Researcher: The target is a bacterial group III truncated hemoglobin. The site spans several helices and loops, and the binder is a 91-residue minibinder.

Target sequence: MSAMRERERNTHERIGHPRVAAVVDDFYSRVQVHPTLAEPFGRVDDWPEHKARLTHFWWVSLGGEAYRDDRYRVAGAHMGLGVDGALVDDWLALFEQTLHDHLEPELAEAWLQRARHMGRSIRAMLDFDPTDPSLSLGRKA

Starting binder: MSKKESKKIKKLKKKFIKLIKELKKLRKEIFKVVKNNGSKEAIEELIEKLKELLEKLKKIEDYFSGEEKKEVEKAMQYVEYLIDFLNFYFQ

The predicted pose of the binder on its target:
């Protein structure tokens, strides 16, 4: 068993599925009343199902075994189509607060690092322009 | 710098510019596929194209140094982030 596999198992097991579900539930309750996040997330048709999909997403991301059909699309990926980098920052700040309200600092930070990696991927998709002058090896000779 | 080295560097810079044009095209395709709720097959195809692009960038990286090498490394990092974005989309 690889050290990475053991570390991932340890993180989700230490948090436990009930707390993963509680964090997701509370976070999206906060999102729905948040001054900048509420509008982008107001397009959700079925909140119980959406929360169930996100709970499963985070459970697997933390090293847990999949227990749902993997056809669902992560809200974060859809968020990347309708949100900018400032909105990603707002999302991460609210998530950080929610994590620390539910979990010991070590466990909250471990989960937050996963969320920050996802945020960097979304931000790269949204904000980075590959035609930026810093990527122009001699194009403007 | 020798004439041979200058000519090789110009060729490599043209190669890099071509790869950046392909990256921009792939980025647009990713937006389109994700916006249209693209199939698993479409997403997997984009991931493979990005991996091929990453390998091409890796092959030219070692021929550059200093700030030019950093530019190639930034492009590689961006490609890696796009691959990670698409993998998150699958979950």
């Amino acid at each position: 068993m690889s050290a990475m596999r053991e570390r991932e198992r340890n993180t989700h097991e230490r948090i436990g599925h009930p707390r993963v579900a509680a964090v997701v539930d509370d976070f999206y309750s906060r999102v729905q009343v948040h001054p900048t996040l509420a509008e982008p997330f107001g397009r959700v048709d079925d909140w119980p199902e959406h929360k169930a999909r996100l709970t499963h997403f985070w459970w697997v991301s933390l090293g847990g075994e999949a227990y749902r059909d993997d056809r669902y699309r992560v809200a974060g990926a859809h968020m990347g189509l309708g949100v900018d980098g400032a909105l990603v920052d707002d999302w991460l700040a609210l998530f950080e607060q929610t994590l620390h309200d539910h979990l010991e600092p070590e466990l909250a930070e471990a989960w937050l690092q996963r969320a920050r990696h996802m945020g960097r991927s979304i931000r790269a998709m949204l904000d980075f322009d590959p035609t930026d002058p810093s990527l122009s090896l001699g194009r403007k000779a | 710098m020798s004439k041979k080295e200058s000519k090789k560097i110009k060729k490599l810079k043209k190669k890099f510019i071509k790869l950046i044009k392909e990256l921009k095209k792939l980025r647009k395709e990713i937006f389109k596929v994700v916006k249209n709720n693209g199939s698993k097959e479409a997403i997997e195809e984009l991931i493979e194209k990005l991996k091929e692009l990453l390998e091409k960038l890796k092959k030219i990286e070692d021929y550059f140094s200093g700030e030019e090498k950093k530019e190639v490394e930034k492009a590689m990092q961006y490609v890696e982030y796009l691959i990670d974005f698409l993998n998150f989309y699958f979950q």

Modeller: All the structures and binding changes here are computed, not measured. Each variant mutates the working design, meaning the best binder so far.

Researcher: Binder Tyr78 touches target Phe128 and Ala124, hydrogen-bonding to the latter's backbone, while Tyr81 lies against target Arg120, Ser121 and Ala124. Is Tyr78→Asp + Tyr81→Phe affinity-enhancing, affinity-reducing or affinity-neutral?

Modeller: Affinity-reducing, by prediction, with no reliable pose. Replacing a ring with a charge beside nonpolar residues may be costly, but neither mutation is isolated.

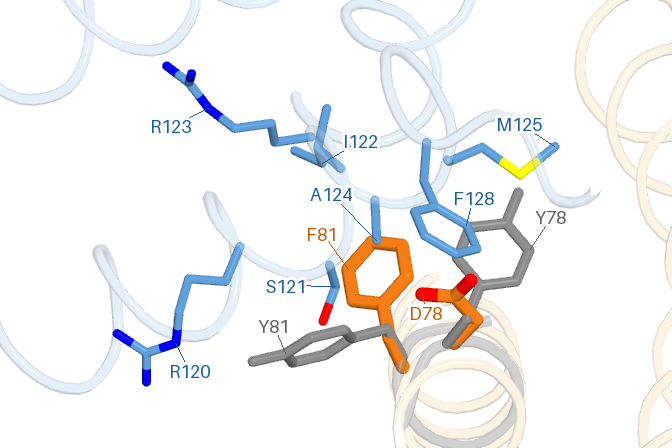
Tyr78→Asp + Tyr81→Phe overlaid on the earlier pose near target Arg120, Ala124 and Phe128, with old side chains gray, new ones orange and target residues blue. Only one of the repeated predictions is pictured each time, with dashes for its possible hydrogen bonds; the text goes by what most predictions agree on, which may be fewer bonds.

Researcher: Binder Arg27 hydrogen-bonds to the backbone of target Met125 and Leu126, and Tyr89 to target Arg73. Is Arg27→Thr + Tyr89→Phe worth pursuing?

Modeller: No, it is predicted to bind worse, and its placement is uncertain. Threonine lacks arginine's reach and phenylalanine lacks the hydroxyl, so either could forfeit hydrogen bonds.

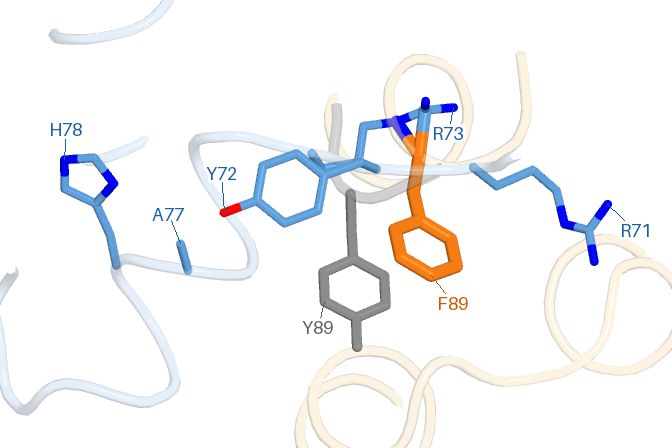
Tyr89→Phe near target Tyr72, Arg73 and Ala77.

Researcher: Binder Phe85, on helix 3, nestles against target Ser121, Ile122 and Met125. What does Phe85→Glu do to binding?

Modeller: It weakens predicted binding. No dependable pose emerges, but burying a carboxylate in this largely hydrophobic patch is probably unfavorable.

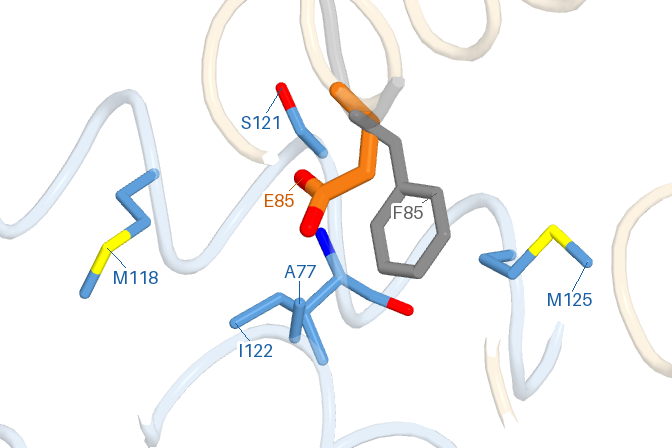
Phe85→Glu overlaid on the earlier pose near target Ser121, Ile122 and Met125.

Researcher: Binder Phe90, at the end of helix 3, only grazes target Tyr72. Does Phe90→Leu hold the target more tightly?

Modeller: Yes, in the prediction, and it joins the working design. Leucine merely brushes target Arg71 and Tyr72, and binder Arg27 loses its bond to target Leu126, so the contacts don't explain the gain.

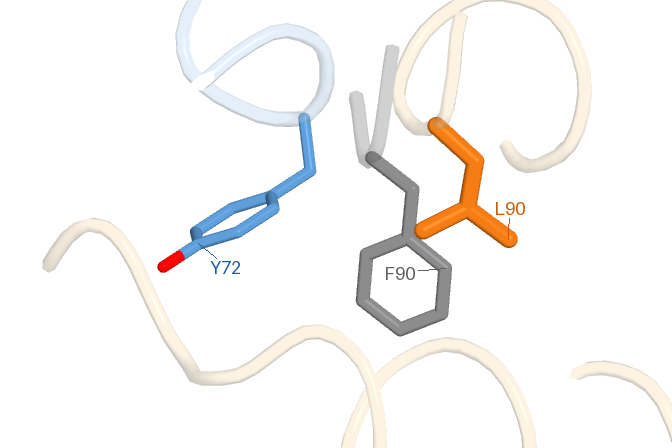
Phe90→Leu beside target Tyr72.

Researcher: The binder's last residue, Gln91, now rests on target Phe57 and Ser61. What does Gln91→Asn do to the strength of the complex?

Modeller: Weakens it, as modelled. Asparagine keeps only the Phe57 contact, suggesting that a shorter polar side chain covers this patch less well.

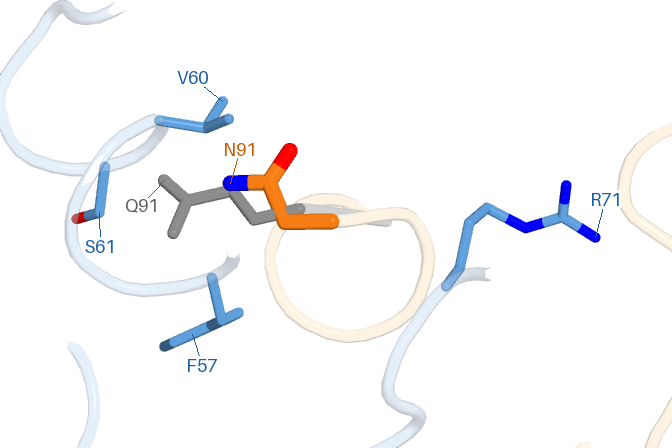
Gln91→Asn near target Phe57, Val60 and Ser61.

Researcher: From that same glutamine on target Phe57 and Ser61, how would you categorise Gln91→Asp?

Modeller: Affinity-reducing, by computation. Aspartate forms a salt bridge with target Arg114 but gives up both contacts, and binder Tyr89 leaves target Ala77. The charge pair apparently cannot repay the lost packing.

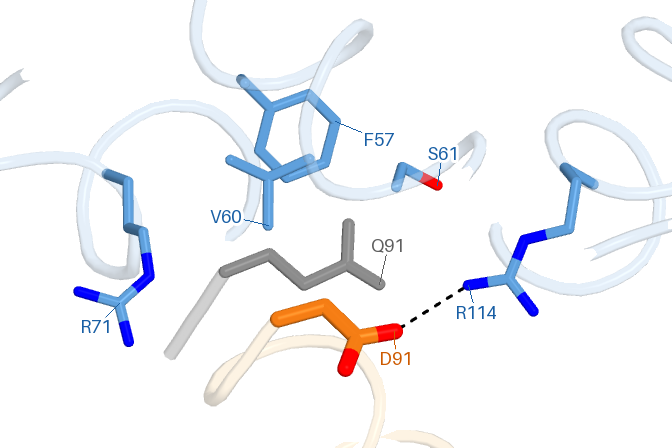
Gln91→Asp near target Phe57 and Arg114.

Researcher: Binder Phe85 currently contacts target Gly80, Ser121 and Ile122. Is Phe85→Tyr worth pursuing?

Modeller: No, it is expected to bind worse. Tyrosine trades target Gly80 for Ala75, Met79 and Met125 while keeping the others. Touching more residues need not help: the hydroxyl may be costly to bury in these mostly nonpolar surroundings.

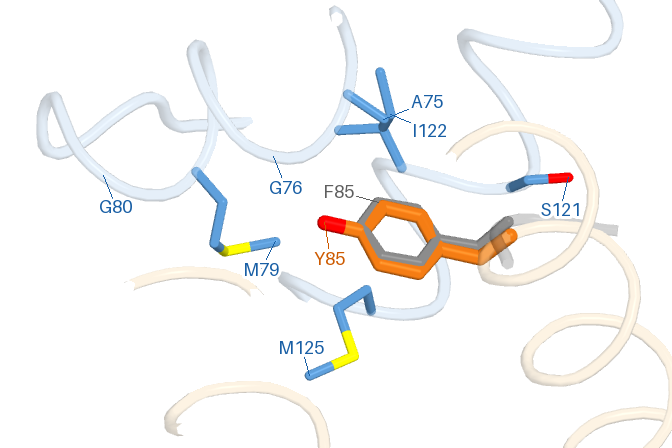
Phe85→Tyr among target Ala75, Met79, Ile122 and Met125.

Researcher: Binder Glu71, early in helix 3, touches target Leu135 and Leu137 and hydrogen-bonds to that loop's backbone at Ser136 and Leu137. What does Glu71→Met do to binding?

Modeller: Nothing notable; predicted binding holds steady, so glutamate stays. Methionine lies along target Ser134, Ser136 and Leu137, and binder Tyr78 gains a bond to target Ala124's backbone, perhaps offsetting the lost hydrogen bonds.

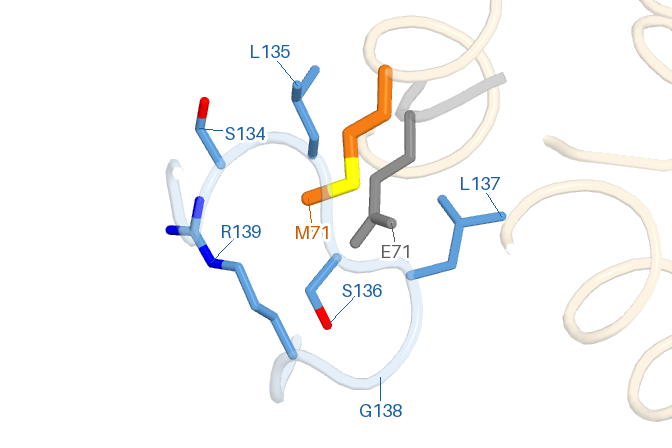
Glu71→Met beside target Ser134, Ser136 and Leu137.

Researcher: Binder Tyr89 now leans on target Tyr72 and Ala77. Does Tyr89→Phe alone hold on more tightly?

Modeller: Seemingly not; its modelled grip loosens. The ring shifts to target Arg73 and Gly76. The tyrosine has no hydrogen bond to the target in this working design, so the cause is unclear.

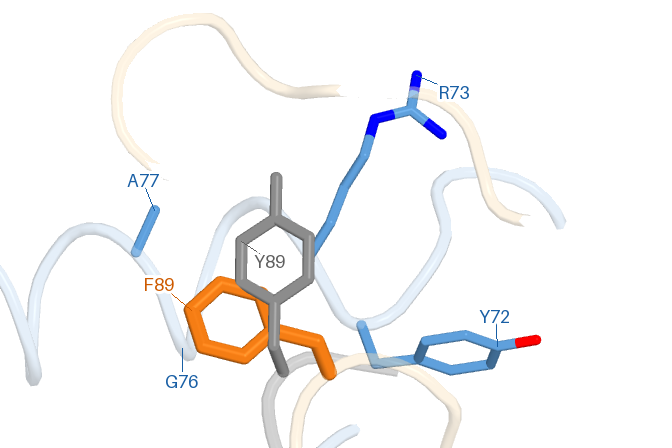
Tyr89→Phe among target Tyr72, Arg73, Gly76 and Ala77.

Researcher: Binder Arg27, on helix 1, now bonds to the backbone of target Met125 and Phe128, while Phe85 meets target Gly80, Ser121 and Ile122. What does Arg27→Lys + Phe85→Trp do to the complex?

Modeller: Weakens it greatly in the prediction, leaving no trustworthy pose. Tryptophan may be too bulky, and lysine may not reproduce arginine's bonds, but their effects can't be separated.

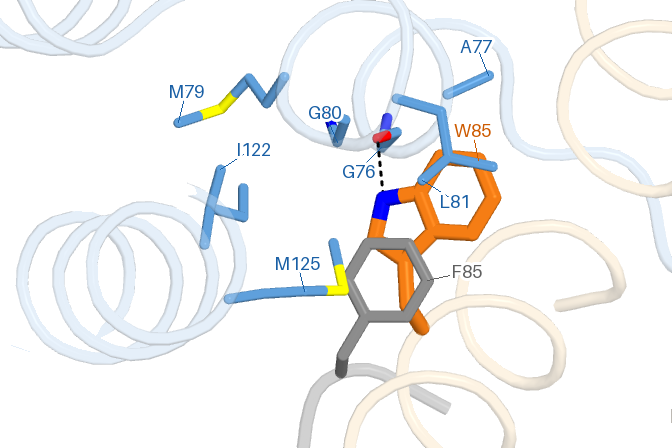
Phe85→Trp near target Gly80, Ile122 and Met125.

Researcher: Binder Lys40, on helix 2, scarcely reaches target Tyr72. How would you categorise Lys40→Ile?

Modeller: Affinity-neutral, as computed, and not kept. Isoleucine is just as peripheral, which probably explains it. Elsewhere, binder Tyr78 gains a bond to target Ala124, while binder Phe31 loses contact with target Leu81.

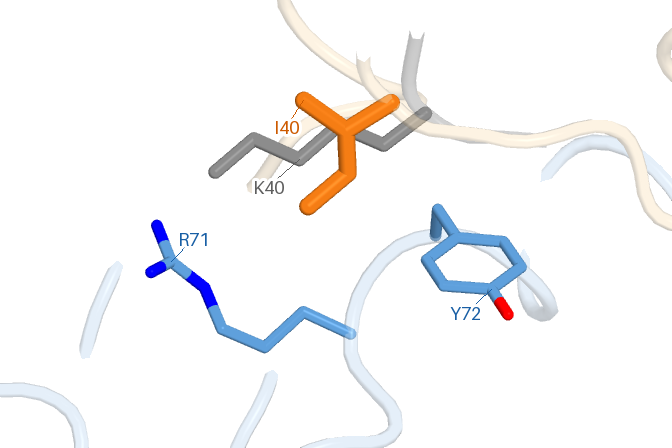
Lys40→Ile near target Arg71 and Tyr72.

Researcher: Binder Ile17, on helix 1, just skims target Arg139. Is Ile17→Lys worth pursuing?

Modeller: Not for binding, which is predicted to stay about the same. Lysine only brushes target Ser136, and binder Tyr89 slips off target Ala77. Position 17 seems too marginal to matter much.

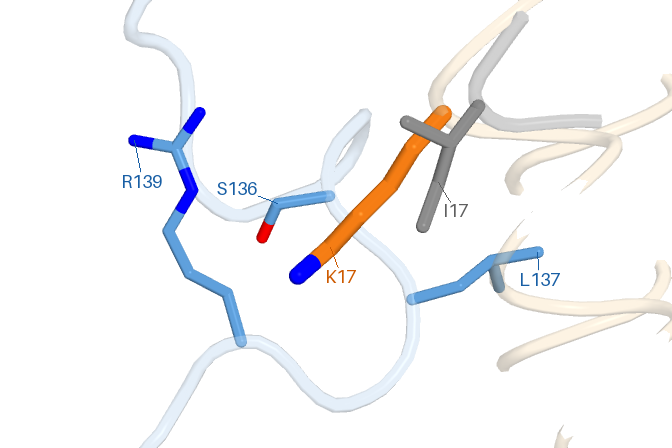
Ile17→Lys near target Ser136, Leu137 and Arg139.

Researcher: Binder Glu71 still holds the target loop from Leu135 to Leu137. What does Glu71→Lys do to binding?

Modeller: It strengthens predicted binding and joins the working design. Lysine bonds to the backbone of target Pro133 and Ser136 and lies against Ser134, Ser136 and Leu137. Binder Lys74 now meets target Ser134, and binder Arg27 regains its bond to target Leu126. Since methionine changes little, removing the negative charge seems insufficient; an amine that donates hydrogen bonds to backbone carbonyls may be what helps.

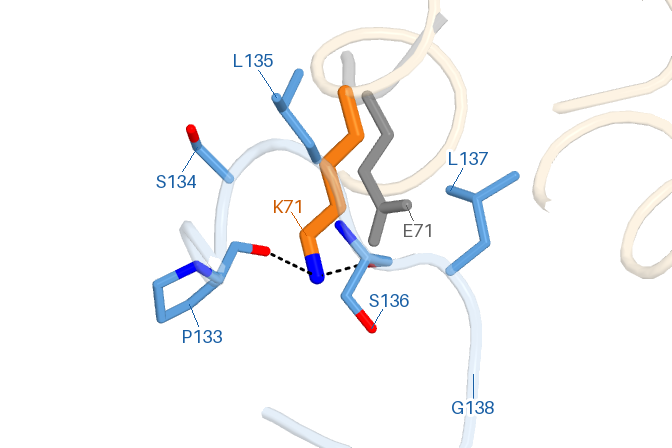
Glu71→Lys beside target Pro133, Ser134, Ser136 and Leu137.

Researcher: Binder Leu82, midway along helix 3, touches target Met125. Gln91 now contacts target Phe57, Val60 and Ser61, hydrogen-bonding to the serine. Does Leu82→Ile + Gln91→Ile hold on more tightly?

Modeller: Yes, far more tightly by prediction, and both are carried forward. Ile82 contacts target Ala124 and Met125, while Ile91 covers target Phe57 and Val60. Binder Tyr78 and Tyr89 pick up target Ala124 and Gly76, respectively, though binder Arg27 loses its bond to target Leu126 and binder Tyr81 leaves target Ser121. Better hydrophobic fit is plausible, but neither mutation can take the credit alone.

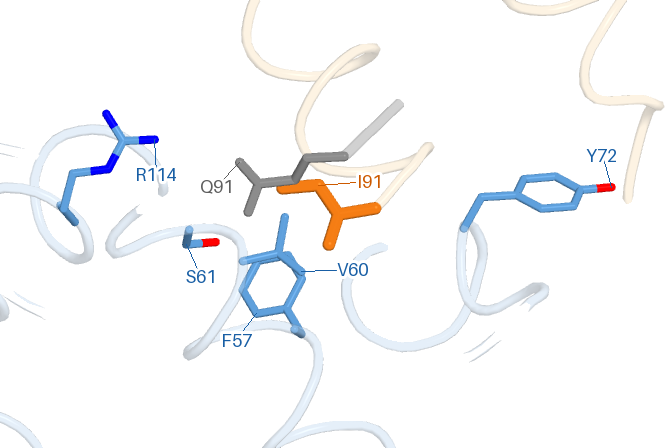
Gln91→Ile near target Phe57, Val60 and Ser61.

Researcher: Binder Lys24, on helix 1, rests on target Pro130, and Glu68, on helix 3, on target Leu137. What does Lys24→Glu + Glu68→Asp do to the strength of the complex?

Modeller: Nothing notable in the model, so neither is kept. Both contacts persist, and binder Tyr81 regains target Ser121. These nonpolar partners may care little about the exact charged group nearby.

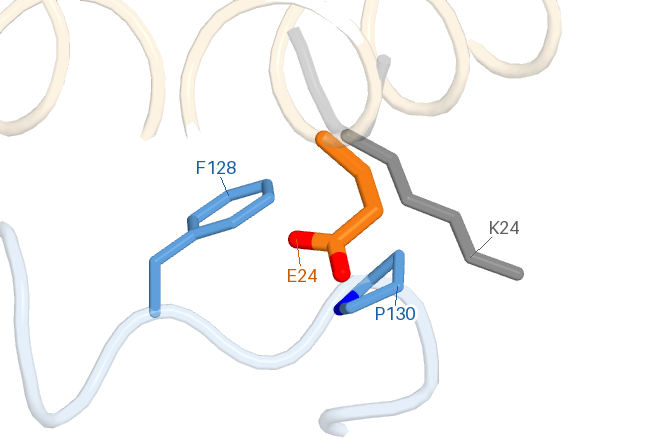
Lys24→Glu near target Phe128 and Pro130.

Researcher: Binder Tyr78 sits against target Ala124, Phe128 and Leu135, and Tyr89 against target Arg73 and Gly76. How would you categorise Tyr78→Ile + Tyr89→Leu?

Modeller: Affinity-neutral, by prediction, so both tyrosines stay. Ile78 keeps target Phe128 and Leu135, Leu89 only skirts target Tyr72, Arg73 and Ala75, and binder Tyr81 regains target Ser121. Neither ring seems essential here, although opposing effects could cancel.

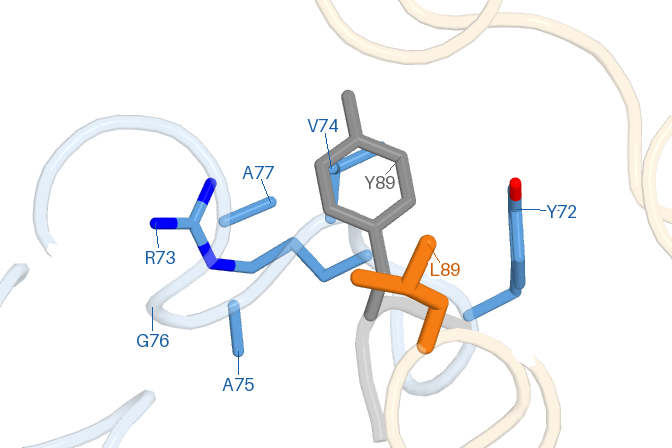
Tyr89→Leu near target Tyr72, Arg73 and Ala75.

Researcher: Which design is best overall?

Modeller: The one carrying Glu71→Lys + Leu82→Ile + Phe90→Leu + Gln91→Ile, which has a confidently modelled interface and is predicted to bind far better than the start.

Its sequence: MSKKESKKIKKLKKKFIKLIKELKKLRKEIFKVVKNNGSKEAIEELIEKLKELLEKLKKIEDYFSGEEKKKVEKAMQYVEYIIDFLNFYLI

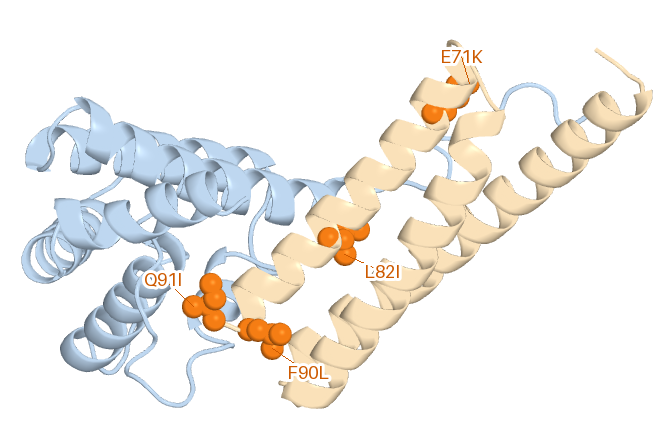
The final complex, with the target pale blue, the binder pale orange and side chains that differ from the start as orange spheres.

Researcher: What does this target want from a binder?

Modeller: The predictions favor a hydrophobic center: binder Phe85 against target Ser121, Ile122 and Met125, with binder Ile30, Phe31 and Ile82 also around that methionine. Binder Phe88 and Ile91 extend the surface to target Phe57, though the isoleucines at 82 and 91 are supported only as a pair. Binder position 78 appears to suit tyrosine or isoleucine, and leucine is favored over phenylalanine at 90 for unclear reasons.

They also favor long hydrogen-bond donors reaching the target's backbone: binder Lys71 at target Pro133 and Ser136, and possibly binder Arg27, never changed alone, at target Met125. They disfavor charge, a hydroxyl or perhaps extra bulk at binder position 85, short polar residues at 91, phenylalanine at 89 and, tentatively, aspartate at 78.